# Fitting a minibinder to a cytochrome c5 family protein

The surface at issue was a patch of helix and neighbouring loop on a cytochrome c5 family protein from Burkholderiales. It mixed positive charges with small nonpolar side chains and polar amides, and a 93-residue helical minibinder lay across it. Nobody measured binding here: every structure and outcome came from a predictive model.

The target sequence: MTKTQSRPSISPQSITAFSPFWCGVTLAALSALTACQQPAEPGPQDEARAEQLRPQSAALAEKYERSCMVCHSRIAANAPLTGFAPAWKARLEKGMETLVRNAQQGLGSMPPGGQCADCTTEELRALVVFMAHDH

The starting binder: FYINLDKLKDPEEILKAAKIMEKELEKLIKEIKKKKDKEDEYQELLKAYITVLYIIRDFKYGKLKNKKEIKDTIQQLKSVQKVIEKFNKLLED

In silico complex, binder last:
């Protein structure tokens, strides 16, 4: 007569109803964290900041203002905003050499040299570093 | 939306027209981005918008002074206005 062994009473599976309660609470917390993982979209504050940022070198700032800044300071131009690190993160993962090459050759709607015909390769690299840096 | 571009000869008037078109293109870009399967249309608007941004930049840096530059810029604005007119109609339903 073996029916008395663990049958019963305690029904740990019923008490593991706390498990569903625990999982419910945990899922709610994870949902909040998941919402924080979404890529941030730039807003008006990010655009205003991008319009104010300049390289520290006056010579580099002058080149930036008449070239890269035309598009990289405006959300509607569909270019990663200067100083808006979330937009640059995936691009930086491809490597700085790739980013500089894209700037030299053009990419999509970005013209060759970012319209900085008098920028050297090293100046283009410095501008990419400047735009991608979280200021 | 209509600007009589054949009457523009003064660089200041060209700048005003470009700034009006800039704002209209920003509006159209926002509207087209809400739609699916409109990538070609979005790229057409984006190209027109970037053209206008370069016209405004060129004015800021003292270009648009000789007759050729003014004439070329007016032709660019005529092309942009056709794009704006096209998409104003397309997006009105």
């Amino acid at each position: 007569m073996t029916k008395t062994q663990s049958r019963p009473s305690i029904s740990p599976q019923s008490i593991t109803a706390f498990s569903p309660f625990w999982c419910g609470v945990t899922l709610a917390a994870l949902s909040a964290l998941t919402a924080c993982q979404q890529p941030a979209e730039p807003g008006p504050q990010d655009e205003a900041r991008a319009e104010q940022l300049r390289p520290q070198s006056a010579a580099l700032a002058e080149k930036y203002e008449r070239s890269c800044m035309v598009c990289h300071s405006r959300i509607a131009a569909n270019a990663p905003l200067t100083g808006f690190a979330p937009a640059w993160k995936a691009r930086l993962e491809k490597g700085m050499e790739t980013l500089v090459r894209n700037a030299q050759q053009g990419l999509g709607s970005m013209p060759p040299g970012g319209q900085c015909a008098d920028c050297t390769t090293e100046e283009l690299r410095a501008l990419v570093v400047f735009m991608a840096h979280d200021h | 939306f209509y600007i009589n571009l054949d009457k523009l000869k003064d660089p200041e008037e060209i700048l005003k027209a470009a700034k009006i078109m800039e704002k209209e293109l920003e509006k159209l870009i926002k509207e087209i981005k809400k739609k699916k399967d409109k990538e070609d249309e979005y790229q057409e608007l984006l190209k027109a918008y970037i053209t206008v941004l370069y016209i405004i930049r060129d004015f800021k840096y003292g270009k648009l002074k000789n007759k050729k530059e003014i004439k070329d810029t007016i032709q660019q604005l005529k092309s942009v206005q056709k794009v704006i007119e096209k998409f104003n109609k397309l997006l009105e339903d």

At the outset, the binder's second helix ran from Y42, against target N78, to Y61, against target R66, passing the target's A76, A77, R74, V70 and Q115. From the first helix, binder E22 and E26 formed salt bridges with target R74. Each round made substitutions in the binder and compared the result with the baseline, the best design up to that point.

## Round 1: Y61E

Under Y61E, the predicted interaction with the target was disfavoured, and the baseline stood. Binder Y61 had rested against target R66, and so did the glutamate, but it formed no salt bridge. An aromatic ring offers arginine a broad, flat surface, which was probably worth more here than an opposite charge.

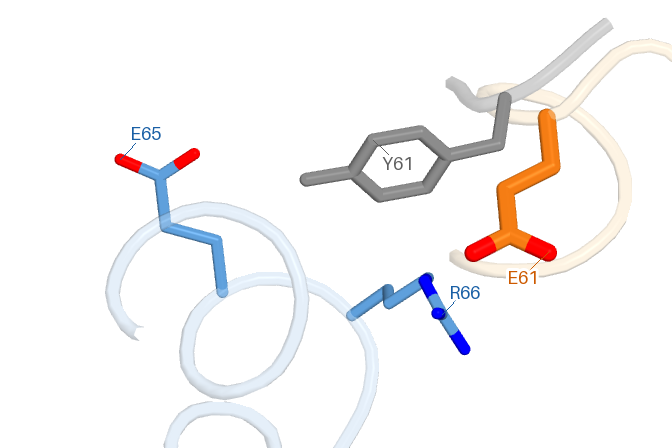
Y61E beside target E65 and R66, with the old side chain gray, the new one orange and target residues blue. Dashes in these pictures mark polar contacts in a single prediction; a bond that most other predictions lack is treated as absent in the text.

## Round 2: Y42F, K47H, Y54F

For Y42F, K47H and Y54F, the modelled effect on binding was favourable, and all three entered the baseline. Binder F42 gave up the tyrosine's hydrogen bond to target N78 but stayed against it. Binder F54 kept target V70 and Q115 and added P111, while position 47 had no lasting contact before or after. A plain ring may have suited the nonpolar valine and proline, though no substitution could be credited alone.

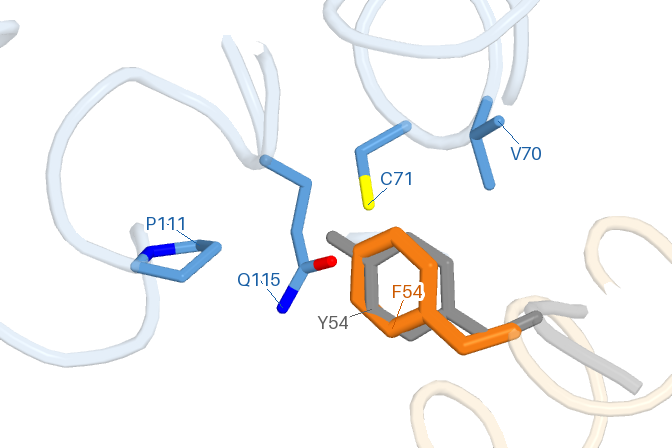
Y54F among target V70, C71, P111 and Q115.

## Round 3: E22D, K63L, N66T

E22D, K63L and N66T were predicted to stabilize the complex, and this became the baseline. The shorter binder D22 preserved the salt bridge to target R74, and binder loop positions 63 and 66 stayed off the interface. Elsewhere, binder Y49 gained a hydrogen bond to target R74, and binder F54 reached target C71. The helices may have settled more snugly, but which substitution was responsible remained open.

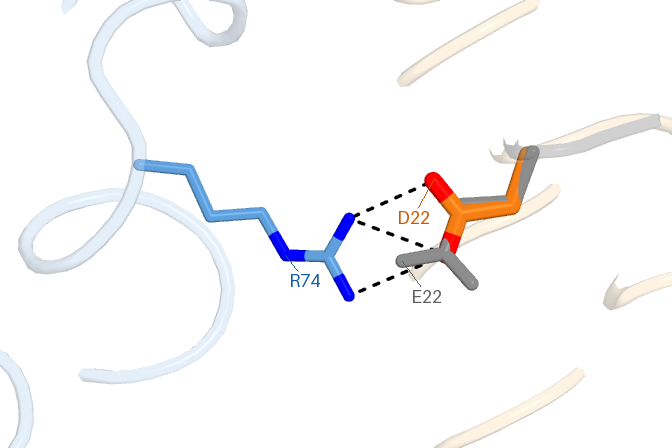
E22D next to target R74.

## Round 4: E26D, F42L, Q43A

Once E26D, F42L and Q43A were in the sequence, expected affinity was lower, and we kept the baseline. Binder D26 still met target A76, without the glutamate's closeness to the like-charged target E47. But binder L42 only grazed target N78, and A43 lost the glutamine's hydrogen bond to target S109. The binder shifted, its K33 bonding to target N78 and its F54 leaving target P111. The losses apparently outweighed any relief from repulsion.

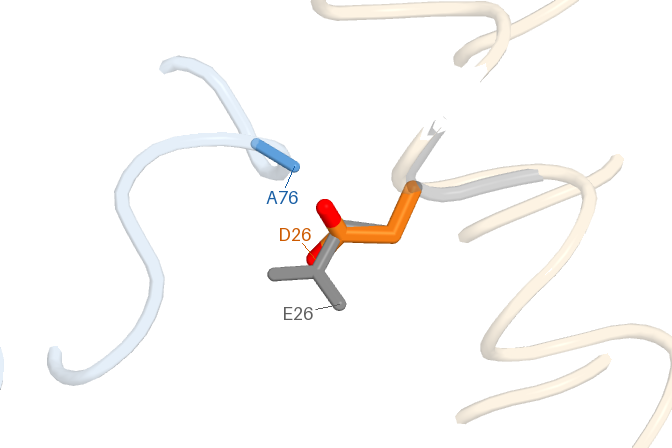
E26D near target A76, with the old binder laid onto the new pose.

## Round 5: E26S, F42V, Y49V

Predicted affinity following E26S, F42V and Y49V turned out far lower, so none was retained. Binder S26 traded contact with target A76 for a hydrogen bond to target R74. Binder V42 no longer reached target N78, and V49 held target A76 but lost A77 and the tyrosine's bond to R74. Valine probably covered too little of the surface that the rings had spanned.

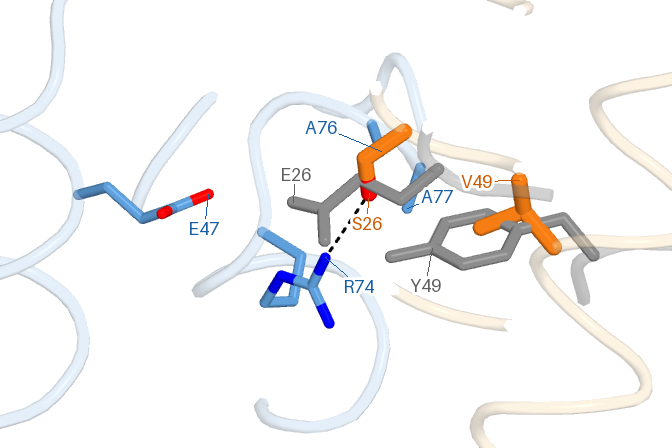
Y49V and E26S with target E47, R74, A76 and A77.

## Round 6: L46I, H47K, T66N

The L46I, H47K and T66N substitutions largely spared modelled affinity, and the baseline remained. Binder L46 had touched target A77, N78 and S109, whereas isoleucine kept only N78. Binder K47 brushed target S109, and binder position 66 remained out of contact. The last two substitutions restored starting residues, suggesting that neither H47 nor T66 had been essential to the earlier gains.

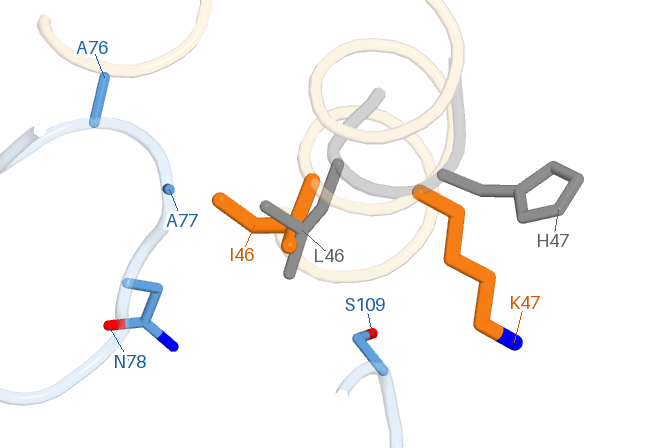
L46I and H47K with target A76, A77, N78 and S109.

## Round 7: I29V, L53I, F54S

Under I29V, L53I and F54S, the computed interaction was disfavoured, and the set was dropped. Binder V29 and I53 kept their predecessors' contacts. Binder S54 hydrogen-bonded to target Q115 but gave up the ring's packing against target V70, C71 and P111. Binder R57 switched to the backbone of target Q115, K33 gained a bond to target N78, and Q43 lost its bond to target S109. The missing ring was the likeliest cause, though it was not tested alone.

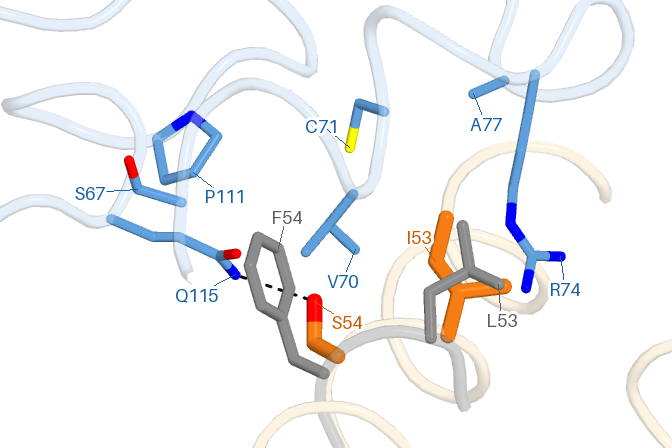
L53I and F54S with target V70, C71, R74, P111 and Q115.

## Round 8: N4D

For N4D, the predicted effect on binding was essentially nil, and the baseline was unchanged. This binder loop position made no sustained contact as either amide or acid, so the new charge had no evident partner on the target.

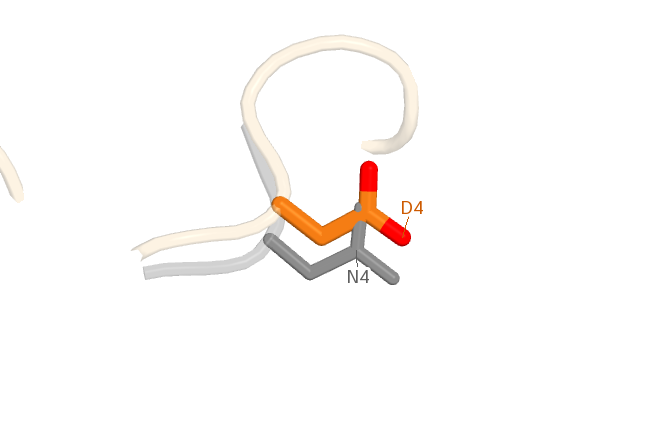
N4D, with no target residue close enough to be drawn.

## Round 9: L46I, E69T, F87M

L46I, E69T and F87M left the modelled complex about as stable as before, and were not adopted. Binder I46 again kept target N78 while losing A77 and S109. Positions 69 and 87, on the binder's third helix, stayed clear of the target. As in round 6, position 46 seemed to tolerate a differently branched hydrophobic side chain.

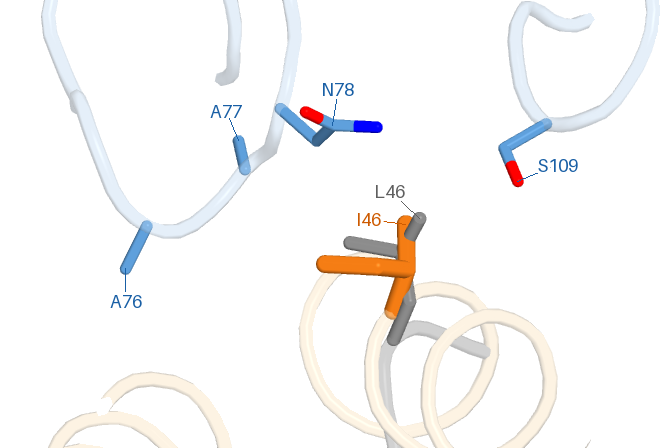
L46I near target A76, A77, N78 and S109.

## Round 10: I29A

Once I29A was in the sequence, expected affinity was about the same, and the baseline held. Binder I29 had leaned on target A76, which alanine scarcely reached. Binder K30 moved against A76 instead, and K33 hydrogen-bonded to target N78, perhaps making up the difference.

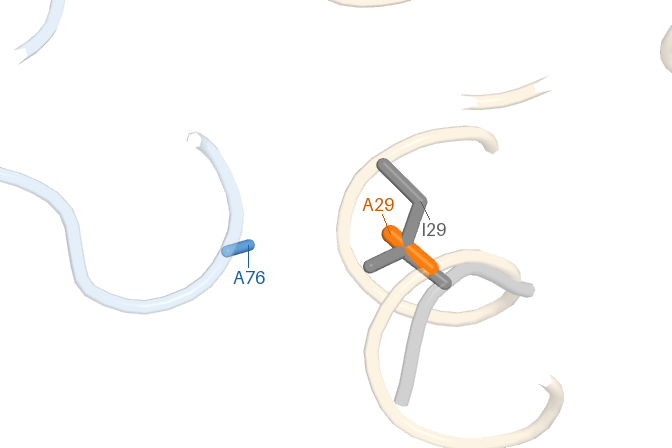
I29A beside target A76.

## Round 11: L53Y

Predicted affinity following L53Y turned out far lower, and leucine stayed. Binder L53 had nestled against target V70 and R74; with tyrosine, the model could not place the binder reliably. That left no new contacts to read, but a long, rigid ring with a polar tip was plausibly too much for the space.

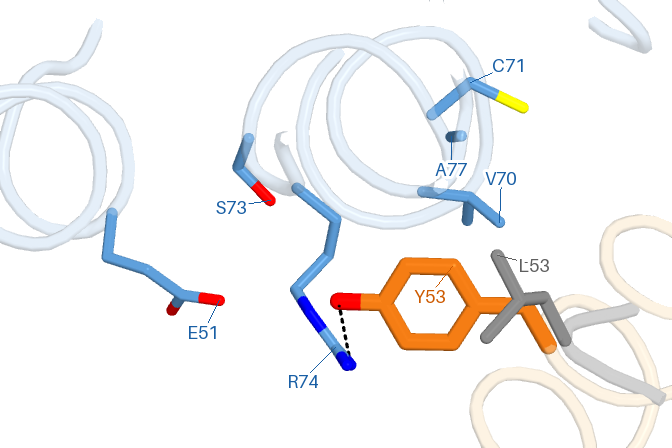
L53Y with target V70, C71, S73, R74 and A77.

## Round 12: I29V

The I29V substitution left modelled affinity much as it was, and was not carried forward. Valine kept the contact with target A76, and binder K33 again bonded to target N78. This pointed to binder positions 53 and 54 as the more likely source of the loss in round 7.

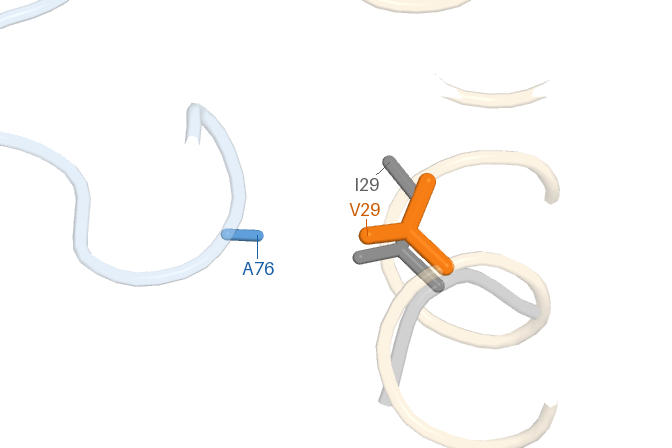
I29V beside target A76.

## Round 13: E26L, K33I, R57H

Under E26L, K33I and R57H, the predicted interaction was strongly disfavoured, and the baseline stood. No dependable pose emerged. Binder E26 had touched target A76, and K33 had skimmed target I75 and N78. Binder R57 had done more, lying against target R66 and V70 while hydrogen-bonding to the R66 backbone and to Q115. Histidine probably lacked that reach, although the other substitutions may have contributed.

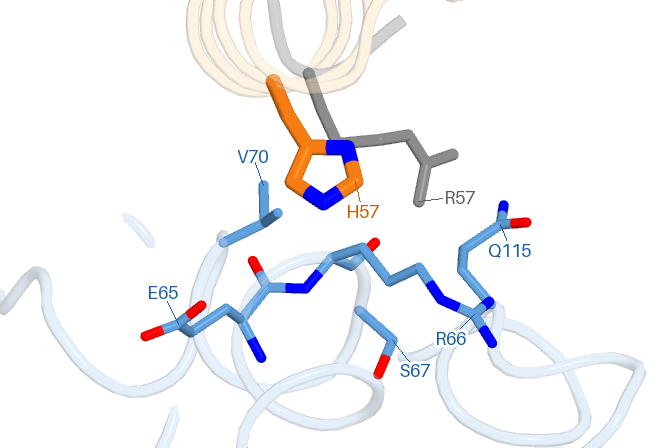
R57H with target R66, S67, V70 and Q115.

## Round 14: F42M, I50L, R57M

For F42M, I50L and R57M, the computed effect on binding was very unfavourable, and all were discarded. The binding arrangement was again uncertain. Binder F42 had covered target N78, and I50 had met target S109. Methionine at binder position 57 offered length but none of arginine's hydrogen-bond donors. Rounds 13 and 14 together implicated R57 without isolating it.

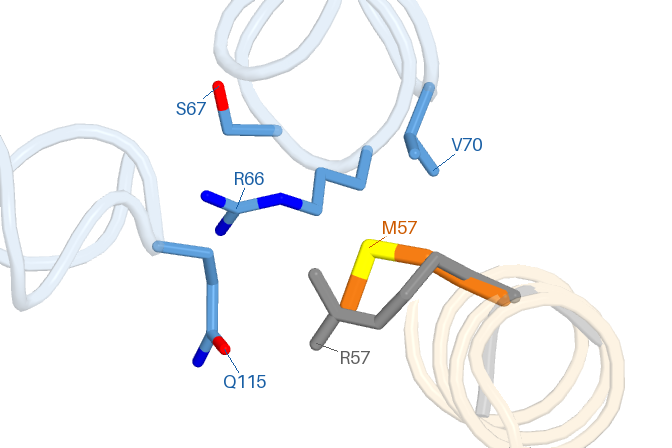
R57M near target R66, S67, V70 and Q115, with the variant laid onto the earlier design's pose.

## Round 15: D22T, E26D, Y49F

D22T, E26D and Y49F were predicted to destabilize the complex greatly, so the baseline remained. Binder T22 lost the salt bridge to target R74. Binder F49 kept target A76 and A77 but lost the hydroxyl's bond to R74, while D26 touched only target A76. Leaving the target's arginine without these polar partners could explain the drop.

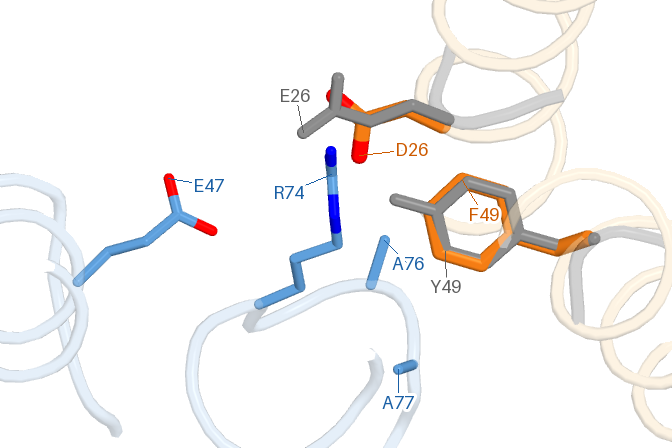
Y49F and E26D with target E47, R74, A76 and A77.

## Round 16: K33Q

Once K33Q was in the sequence, modelled affinity hardly moved, and we kept the baseline. Binder K33 had only fringed target I75 and N78, and glutamine just brushed N78. Positive charge seemed dispensable at this edge.

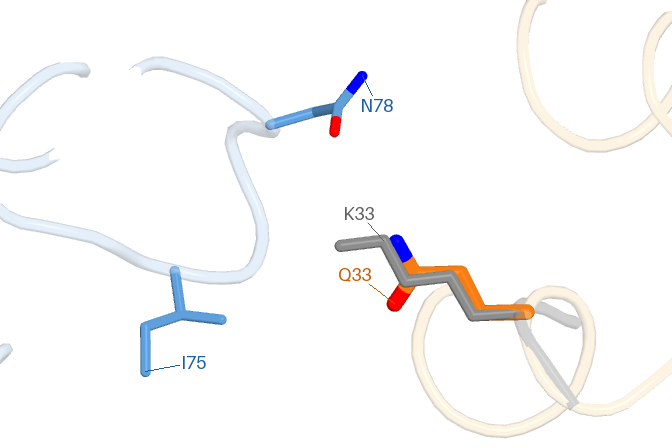
K33Q near target I75 and N78.

## Round 17: D22Y, E26K, Y49E

Expected affinity following D22Y, E26K and Y49E turned out far lower, and the set was dropped. The model found no trustworthy placement. The substitutions removed the acid paired with target R74, brought a positive charge near it, and replaced the ring over target A76 and A77 with a carboxylate. Any of these could have upset the fit.

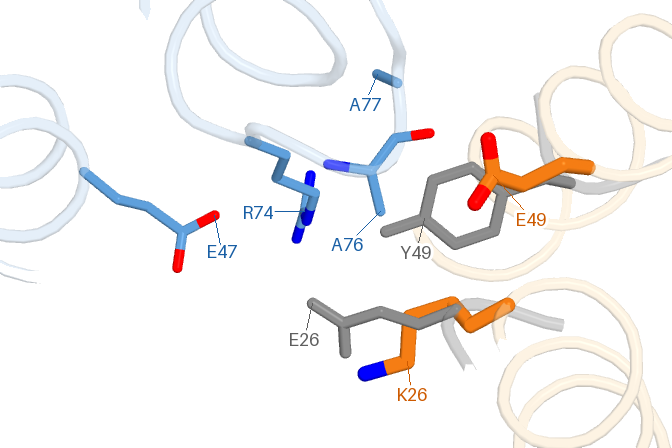
Y49E and E26K with target E47, R74, A76 and A77.

## Round 18: Y49F

The Y49F substitution boosted predicted affinity and became the baseline. Binder F49 still covered target A76 and A77, and now lay against target R74 instead of hydrogen-bonding to it. Binder E26 regained a salt bridge to R74, although Q43 lost its bond to target S109 and L53 lost contact with R74. Removing the hydroxyl may have freed the arginine to pair with E26. In round 15, the same ring had come with T22 and D26, neither of which bridged to R74, and that probably explained the contrast.

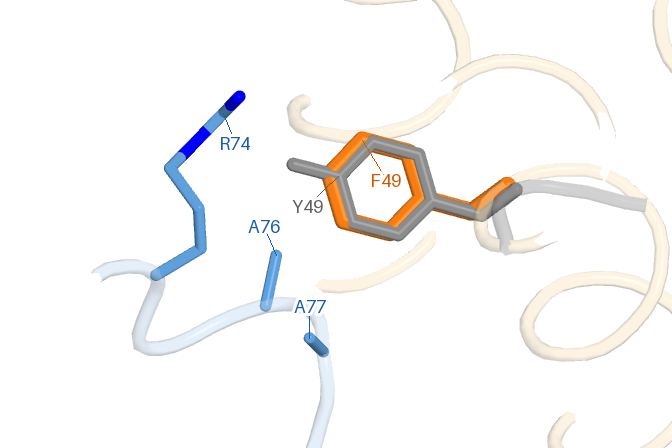
Y49F with target R74, A76 and A77.

## Round 19: Q76D

Under Q76D, the modelled interaction was essentially unaffected, and the baseline stayed. Binder position 76 sat on the third helix, where neither glutamine nor aspartate engaged the target.

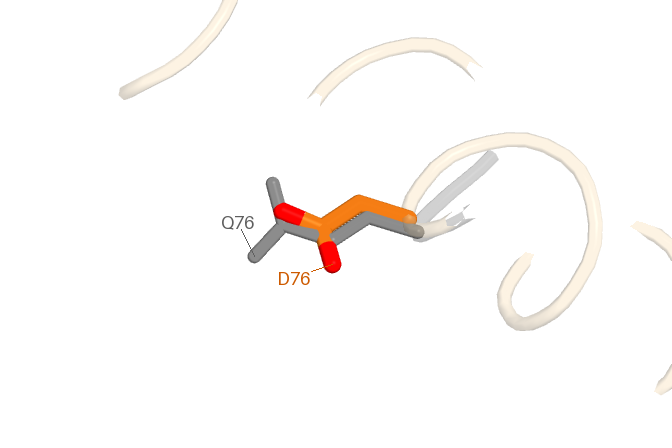
Q76D, with no target residue near enough to be drawn.

## What this target wants from a binder

The best design came from round 18 and carried E22D, Y42F, K47H, Y49F, Y54F, K63L and N66T. It was predicted to bind far better than the start, with a confidently modelled interface.

The final binder: FYINLDKLKDPEEILKAAKIMDKELEKLIKEIKKKKDKEDEFQELLHAFITVLFIIRDFKYGLLKTKKEIKDTIQQLKSVQKVIEKFNKLLED

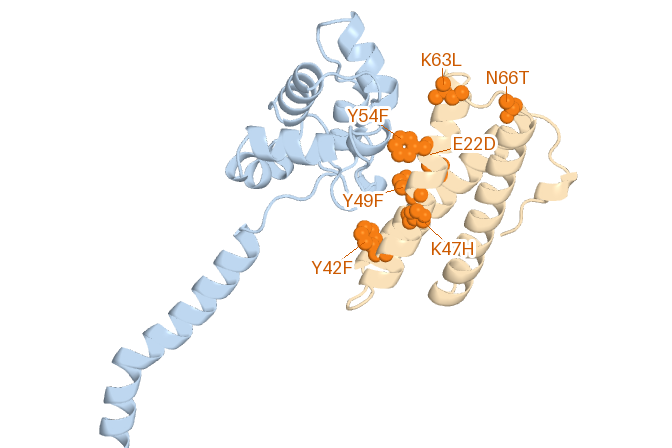
The whole final complex, target pale blue and binder pale orange, with side chains that differ from the start as orange spheres.

The predictions favoured a largely hydrophobic face on the binder's second helix. Phenylalanine served at 42 against target N78, at 49 over target R74, A76 and A77, and at 54 among target V70, C71, P111 and Q115. Leucine suited 53 beside target V70, and tyrosine suited 61 against target R66. The best design also kept the binder's polar anchors: D22 and E26 paired with target R74, and R57 bonded to target Q115 and the R66 backbone. Binder positions 29, 33 and 46 were more forgiving, and the substitutions away from the interface at 4 and 76 made little difference.

The predictions argued most directly against tyrosine at binder position 53 and glutamate at 61. With less certainty, since the substitutions came in groups, they also argued against shrinking the rings, replacing R57, or stripping the acids from around target R74.